A glutamate juts from a helix of 5-carboxymethyl-2-hydroxymuconate isomerase, an enzyme from Streptomycetaceae, beside a patch of alanines, valines and a threonine. That surface is the target of a 122-residue nanobody.

Target sequence: MPHTTVEYSGTLAEALDRPAFGKALHEALVTVAGGRADGCKTRFVRHDDLYIADGSPDRAMVHVEIALLSGRTPEVKRALTEAVLAALRENTAPTPRLEVQFSVDLRDLDRESYARHEEPRTAS

Starting nanobody: QVQLVESGGGLVQAGGSLRLSCAASGRGFSDYSFGWFRQAPGKERDIVAAIFASTGLPYYADSVKGRFTISRDNAKNTVYLQMNSLKPEDTAVYYCNAIKIGEETGKQYSSWGQGTQVTVSS

Structure prediction before any mutation:
Amino acid sequence: MPHTTVEYSGTLAEALDRPAFGKALHEALVTVAGGRADGCKTRFVRHDDLYIADGSPDRAMVHVEIALLSGRTPEVKRALTEAVLAALRENTAPTPRLEVQFSVDLRDLDRESYARHEEPRTAS
Amino acid sequence: QVQLVESGGGLVQAGGSLRLSCAASGRGFSDYSFGWFRQAPGKERDIVAAIFASTGLPYYADSVKGRFTISRDNAKNTVYLQMNSLKPEDTAVYYCNAIKIGEETGKQYSSWGQGTQVTVSS
């Protein structure tokens, strides 16, 4: 059920290994936070029109926003964001011509208002 | 899927050390990420350390950084938690968790050990 959005500078499209990061992200979600693998949904959003800090074209960013149902301890939440930040850096190749800002944020989904339904695959 | 057996818990005085082992049986040990969790009486189960399959990177909760070390030995199919400079607040049941996500199927394979008691006396 975790929903994750990965927003990244288009100048990082070659450096950010999106399949590898997605895999590592989902490993962290299930291992650290107890999420279900089949409920993890991650979307990658490329941005080509950005203004970062002073607007220099040598600036780039990757921002990860994770939404989880409420109820985890502060320790688990901090562990998750730190693990995901480490995985993000590990799966982004060096870009010596860019100054890259990486960030991970986590927000709780309101458990009492969250609704979901799954349509199981019926054809084998 | 793997079966997990923890060992190495016990009673130790503050300042002492213990090494916990999580022996895994079954296929594909190197494909699993592992976590150590602990639960003190009246408290929620909380993360202590983890080691991820895809990156090989360890992670530590702030309360144990510098004192605990997680490691894995693929030849012995075992994950370790070296616990140094133990404190009374480290007293808990420690659990090993193994998780793999099947690359082709997307299925989650998850296993927990039975837990091992660590008691740190002052």

Numbering runs sequentially along each chain, not by an antibody scheme. At the start, the nanobody's CDR2 meets that glutamate, target E27, while CDR3 reaches target V30 and A37. Nothing here is measured: every structure and outcome is a computed prediction. Each design makes substitutions in the best design so far, called the template.

Is I99->T, in CDR3, predicted to strengthen or weaken binding?

Result: Predicted to strengthen it, so T99 enters the template. Threonine keeps isoleucine's contact with target V30 and adds a hydrogen bond to target T31, a plausible source of the gain. Binder I101 also reaches V30.

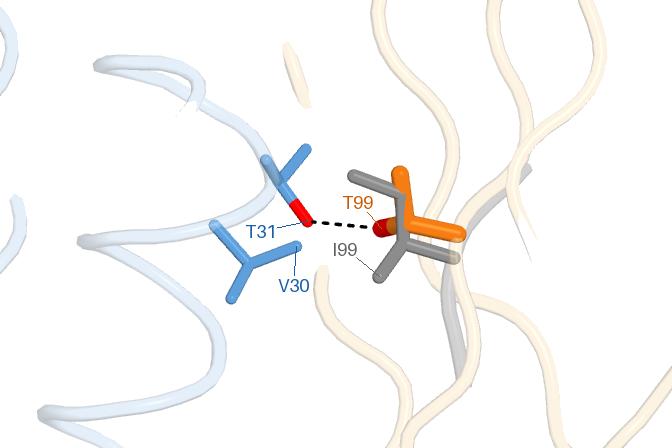
I99->T beside target V30 and T31, with the old side chain gray, the new one orange and target residues blue. Throughout, dashed lines are the polar contacts of just the one model drawn; a bond that most other predictions lack is treated as absent in the text.

Does G102->N, in CDR3, favour or disfavour binding?

Result: It strongly disfavours predicted binding. The glycine has no steady target contact, yet with asparagine the nanobody cannot be placed reliably. Perhaps the loop needs a backbone shape that glycine adopts more easily.

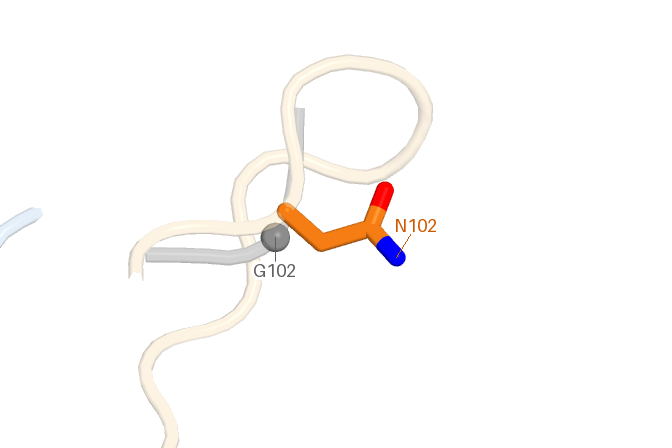
G102->N, with no target residue near enough to draw.

If S33->N went into CDR1, would the complex be more or less stable?

Result: Much less stable, by prediction. Serine rests against target T31, while the variant has no dependable binding position. The larger amide may not fit there.

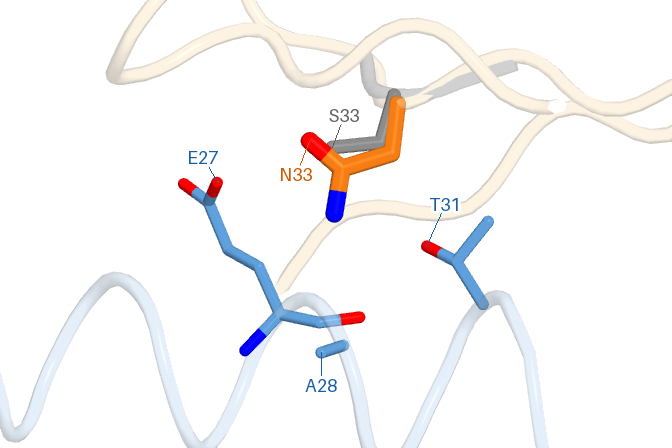
S33->N overlaid on the template's pose, near target E27, A28 and T31.

Would F52->L, in CDR2, bind better or worse than the template?

Result: Predicted to bind better, and L52 is carried forward. Phenylalanine touches target E27, A28, T31, V32 and A83, whereas leucine keeps only E27 and A28. These contacts do not explain the gain.

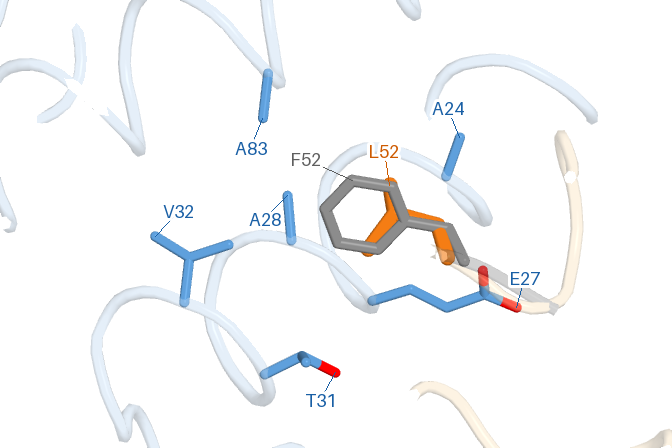
F52->L among target E27, A28, T31, V32 and A83.

Are S33->D and F34->T in CDR1, with E103->D in CDR3, predicted to strengthen or weaken binding?

Result: Predicted to weaken it greatly. In the template, S33 touches target T31, F34 grazes it, and E103 forms a salt bridge with target K23. The variant yields no trustworthy arrangement. A new negative charge near target E27 could be responsible, but no substitution is isolated.

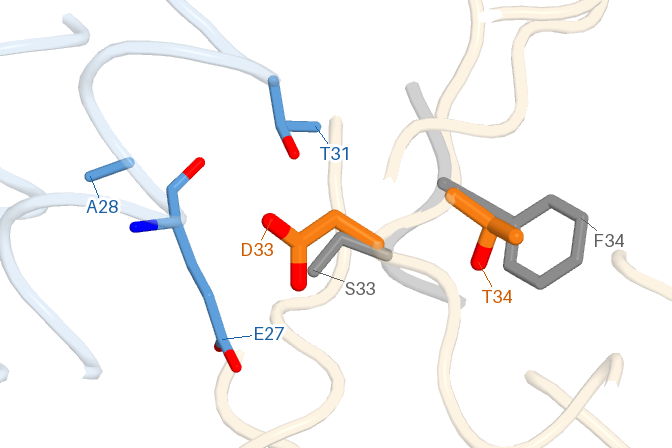
S33->D and F34->T overlaid on the template's pose, near target E27, A28 and T31.

Does I101->M, in CDR3, favour or disfavour binding?

Result: It disfavours modelled binding. Both side chains meet target H26 and A37, but methionine trades target V30 for E27. Branched isoleucine probably fits this nonpolar patch better than a longer, flexible chain.

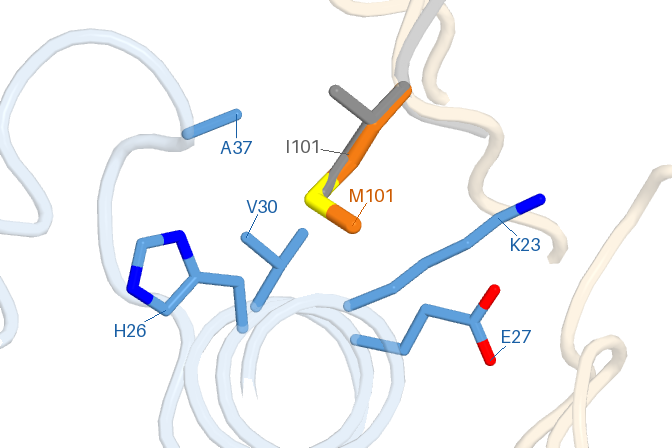
I101->M near target H26, E27, V30 and A37.

With S33->G in CDR1, would the complex be more or less stable?

Result: Computed to be less stable. Glycine only brushes target E27 and T31, and binder T99 loses its hydrogen bond to T31. New CDR2 contacts with target A24, T31 and A87 do not compensate, suggesting that a small side chain here supports the surrounding interface.

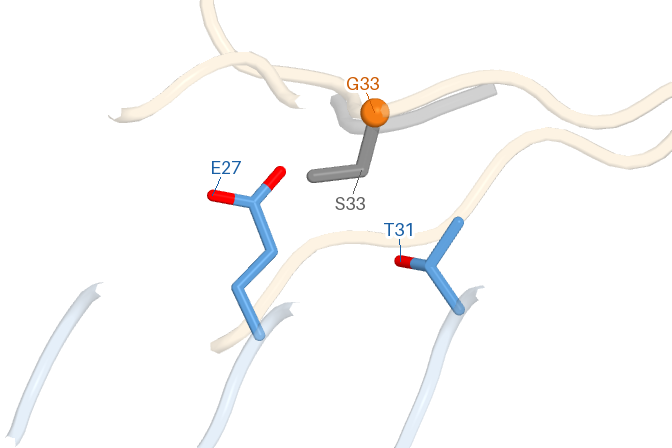
S33->G beside target E27 and T31.

Would Q108->A, in CDR3, bind better or worse than the template?

Result: Expected to bind worse. Glutamine lies against target V30 and A37 and hydrogen bonds to the A37 backbone. Alanine lacks the amide and hardly reaches either. Binder G106 gains a backbone hydrogen bond with target D38, but binder E103 loses its salt bridge to target K23.

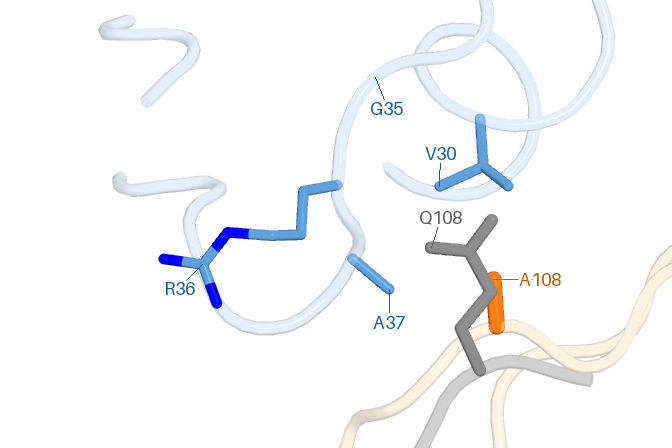
Q108->A near target V30, G35, R36 and A37.

Is S54->L, in CDR2, predicted to strengthen or weaken binding?

Result: Predicted to weaken it. Serine has both backbone and side-chain hydrogen bonds to target E27. Leucine keeps the backbone bond and leans on target K23, A24 and E27, while binder L52 slips from E27 to target T31. The added packing apparently cannot replace a hydroxyl paired with the carboxylate.

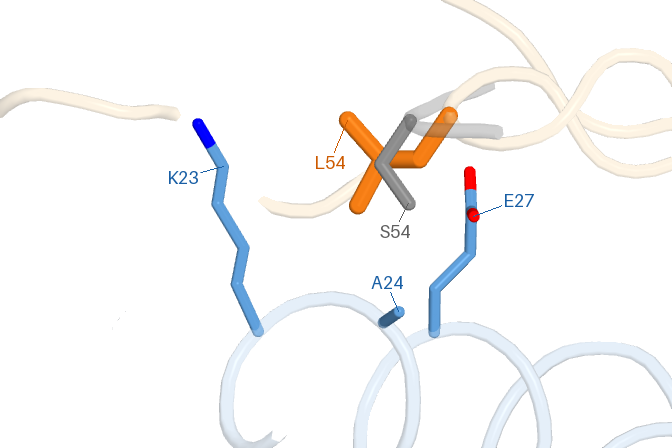
S54->L beside target K23, A24 and E27.

Does Y59->M, in CDR2, favour or disfavour binding?

Result: It favours predicted binding, and M59 joins the template. Tyrosine lies along target E82, A83 and A86, while methionine settles against target V32, A79 and A83. That wholly nonpolar patch likely suits a flexible hydrophobic chain.

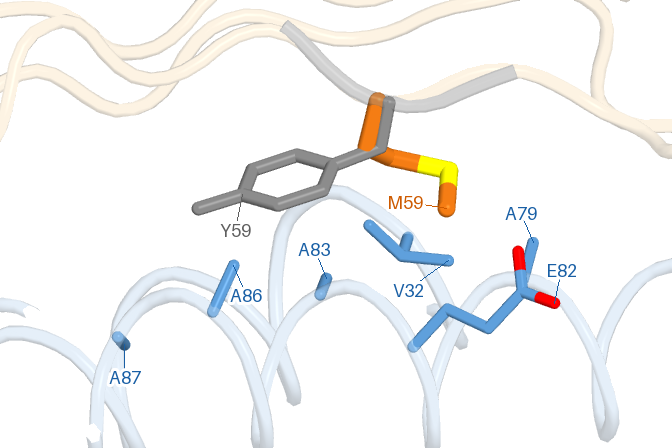
Y59->M among target V32, A79, E82, A83 and A86.

If Q108->N went into CDR3, would the complex be more or less stable?

Result: About equally stable in the prediction, so Q108 stays. Asparagine gives up target V30 but touches target R36 and A37 and hydrogen bonds to the backbone of target G35 and A37. Binder G106 adds a backbone bond with target D38. Either amide seems able to hold this stretch.

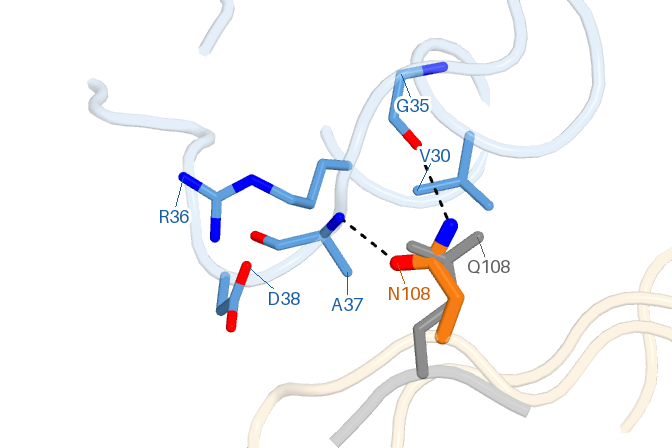
Q108->N near target V30, G35, R36, A37 and D38.

Would S33->T, L52->F and E103->S, one in each CDR, bind better or worse than the template?

Result: Predicted to bind better, and all three are kept. T33 touches target T31 as serine did. The restored F52 adds target V32 and A83 to leucine's E27 and A28. Neither E103, in this template, nor S103 has a steady contact. In the binder's framework, I47 gains target T31, while D46 loses its hydrogen bond to target T73 and its closeness to the like-charged target E75. No single substitution can take the credit, especially as leucine was preferred earlier.

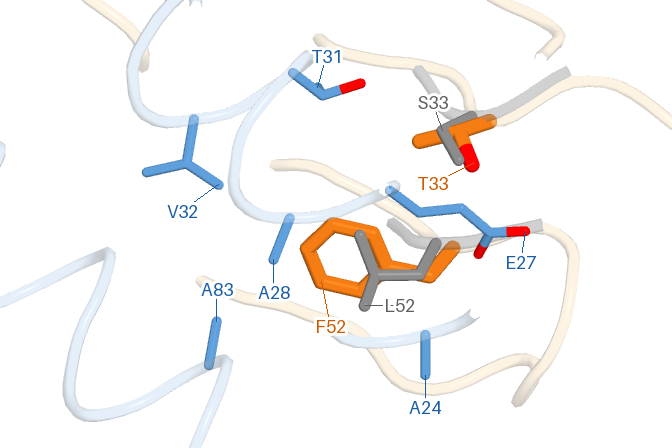
L52->F and S33->T near target E27, A28, T31, V32 and A83.

Is T55->V, in CDR2, predicted to strengthen or weaken binding?

Result: Predicted to weaken it. Both residues touch target E90, and binder S54 gains target A24, so the contacts offer little explanation. A hydroxyl may be more comfortable than a methyl beside that charge.

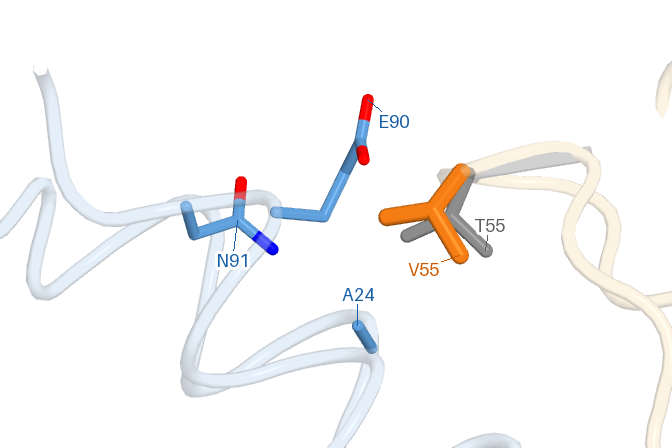
T55->V near target A24, E90 and N91.

Do F52->L in CDR2, with I101->V and G106->L in CDR3, favour or disfavour binding?

Result: Together they disfavour computed binding. L52 lets go of target V32 and A83, V101 loses target H26, and binder I47 loses target T31 and V32. L106 rests on target D38, which glycine only skimmed. Thinner packing overall is a likely cause, though the blame cannot be divided.

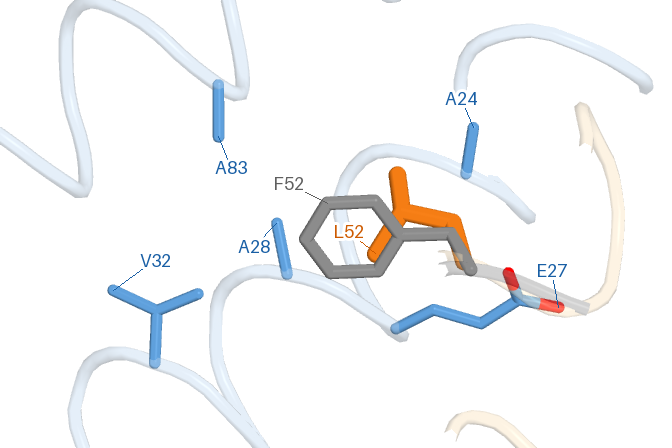
F52->L near target E27, A28, V32 and A83.

With I101->P in CDR3, would the complex be more or less stable?

Result: Modelled as far less stable. Isoleucine's contacts with target H26 and A37 vanish, proline finds no lasting replacement, and the nanobody shifts on the target. The ring's constraint on the backbone may reshape the loop.

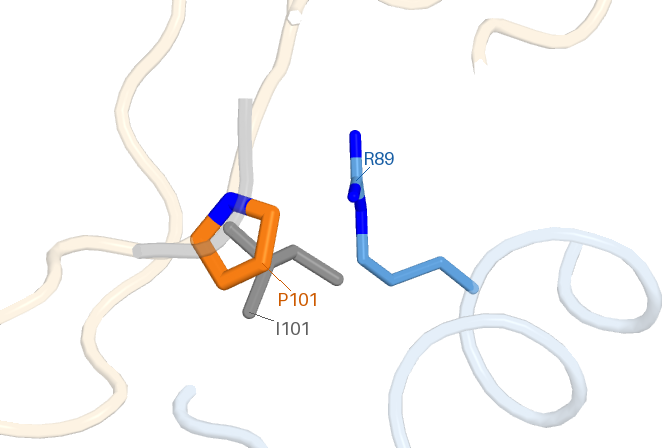
I101->P with the template overlaid on the variant's pose, showing target R89.

Would I101->R bind better or worse than the template?

Result: Predicted to bind far worse. Where isoleucine sits against target H26 and A37, arginine leaves no convincing placement for the nanobody. A long, charged chain probably cannot be accommodated there.

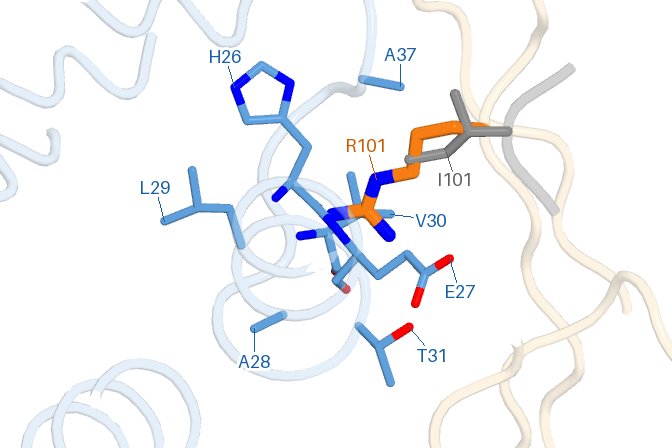
I101->R overlaid on the template's pose, near target H26, E27, V30 and A37.

Are F52->Y and S54->T in CDR2, with I101->L in CDR3, predicted to strengthen or weaken binding?

Result: Predicted to weaken it sharply. Y52 loses target V32. T54 keeps the hydrogen bonds to target E27 but moves from target K23 to A24. L101 keeps target H26 and swaps target A37 for E27 and V30. Binder T33 even gains a hydrogen bond to E27. A tyrosine hydroxyl in a nonpolar patch or altered branching could be costly, but this design cannot separate them.

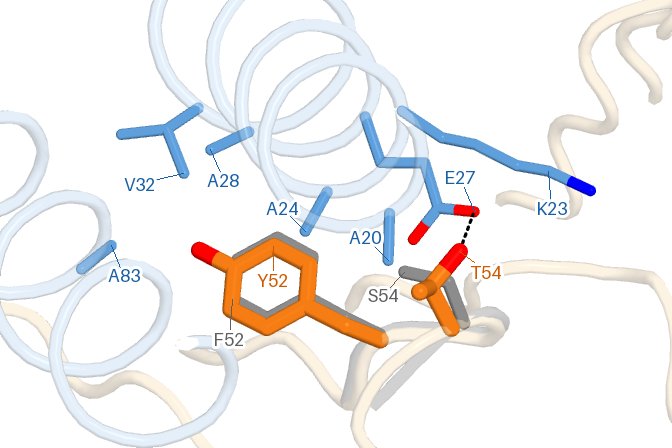
F52->Y and S54->T near target K23, A24, E27, A28, V32 and A83.

The best design overall carries S33->T, Y59->M, I99->T and E103->S, with F52 restored. It is predicted to bind far better than the start, with a confidently modelled interface.

Final nanobody: QVQLVESGGGLVQAGGSLRLSCAASGRGFSDYTFGWFRQAPGKERDIVAAIFASTGLPMYADSVKGRFTISRDNAKNTVYLQMNSLKPEDTAVYYCNATKIGSETGKQYSSWGQGTQVTVSS

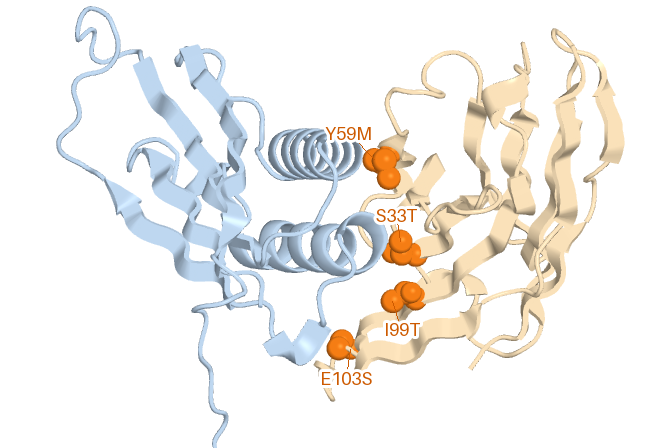
The final complex, with the target pale blue, the binder pale orange and side chains that differ from the start as orange spheres.

The predictions favour a binder that covers the target's small nonpolar residues with hydrophobic side chains: M59 over target V32, A79 and A83, F52 over target A28, V32 and A83, and framework I47 over target T31 and V32. Leucine can also serve at 52, depending on the other residues. Isoleucine is preferred at binder 101, against target H26 and A37.

Around that core they favour polar partners: S54 for target E27, an amide at 108 for the target A37 backbone, T55 beside target E90, and serine or threonine at 33 against target T31. Threonine is preferred to isoleucine at 99, although its hydrogen bond does not persist in the final model. Binder D62 and K65, never varied, form salt bridges with target R78 and E82.

The predictions argue against replacing binder G102 with asparagine, putting glycine or asparagine at 33, placing methionine, proline or arginine at 101, or stripping the polar groups from 54, 55 and 108.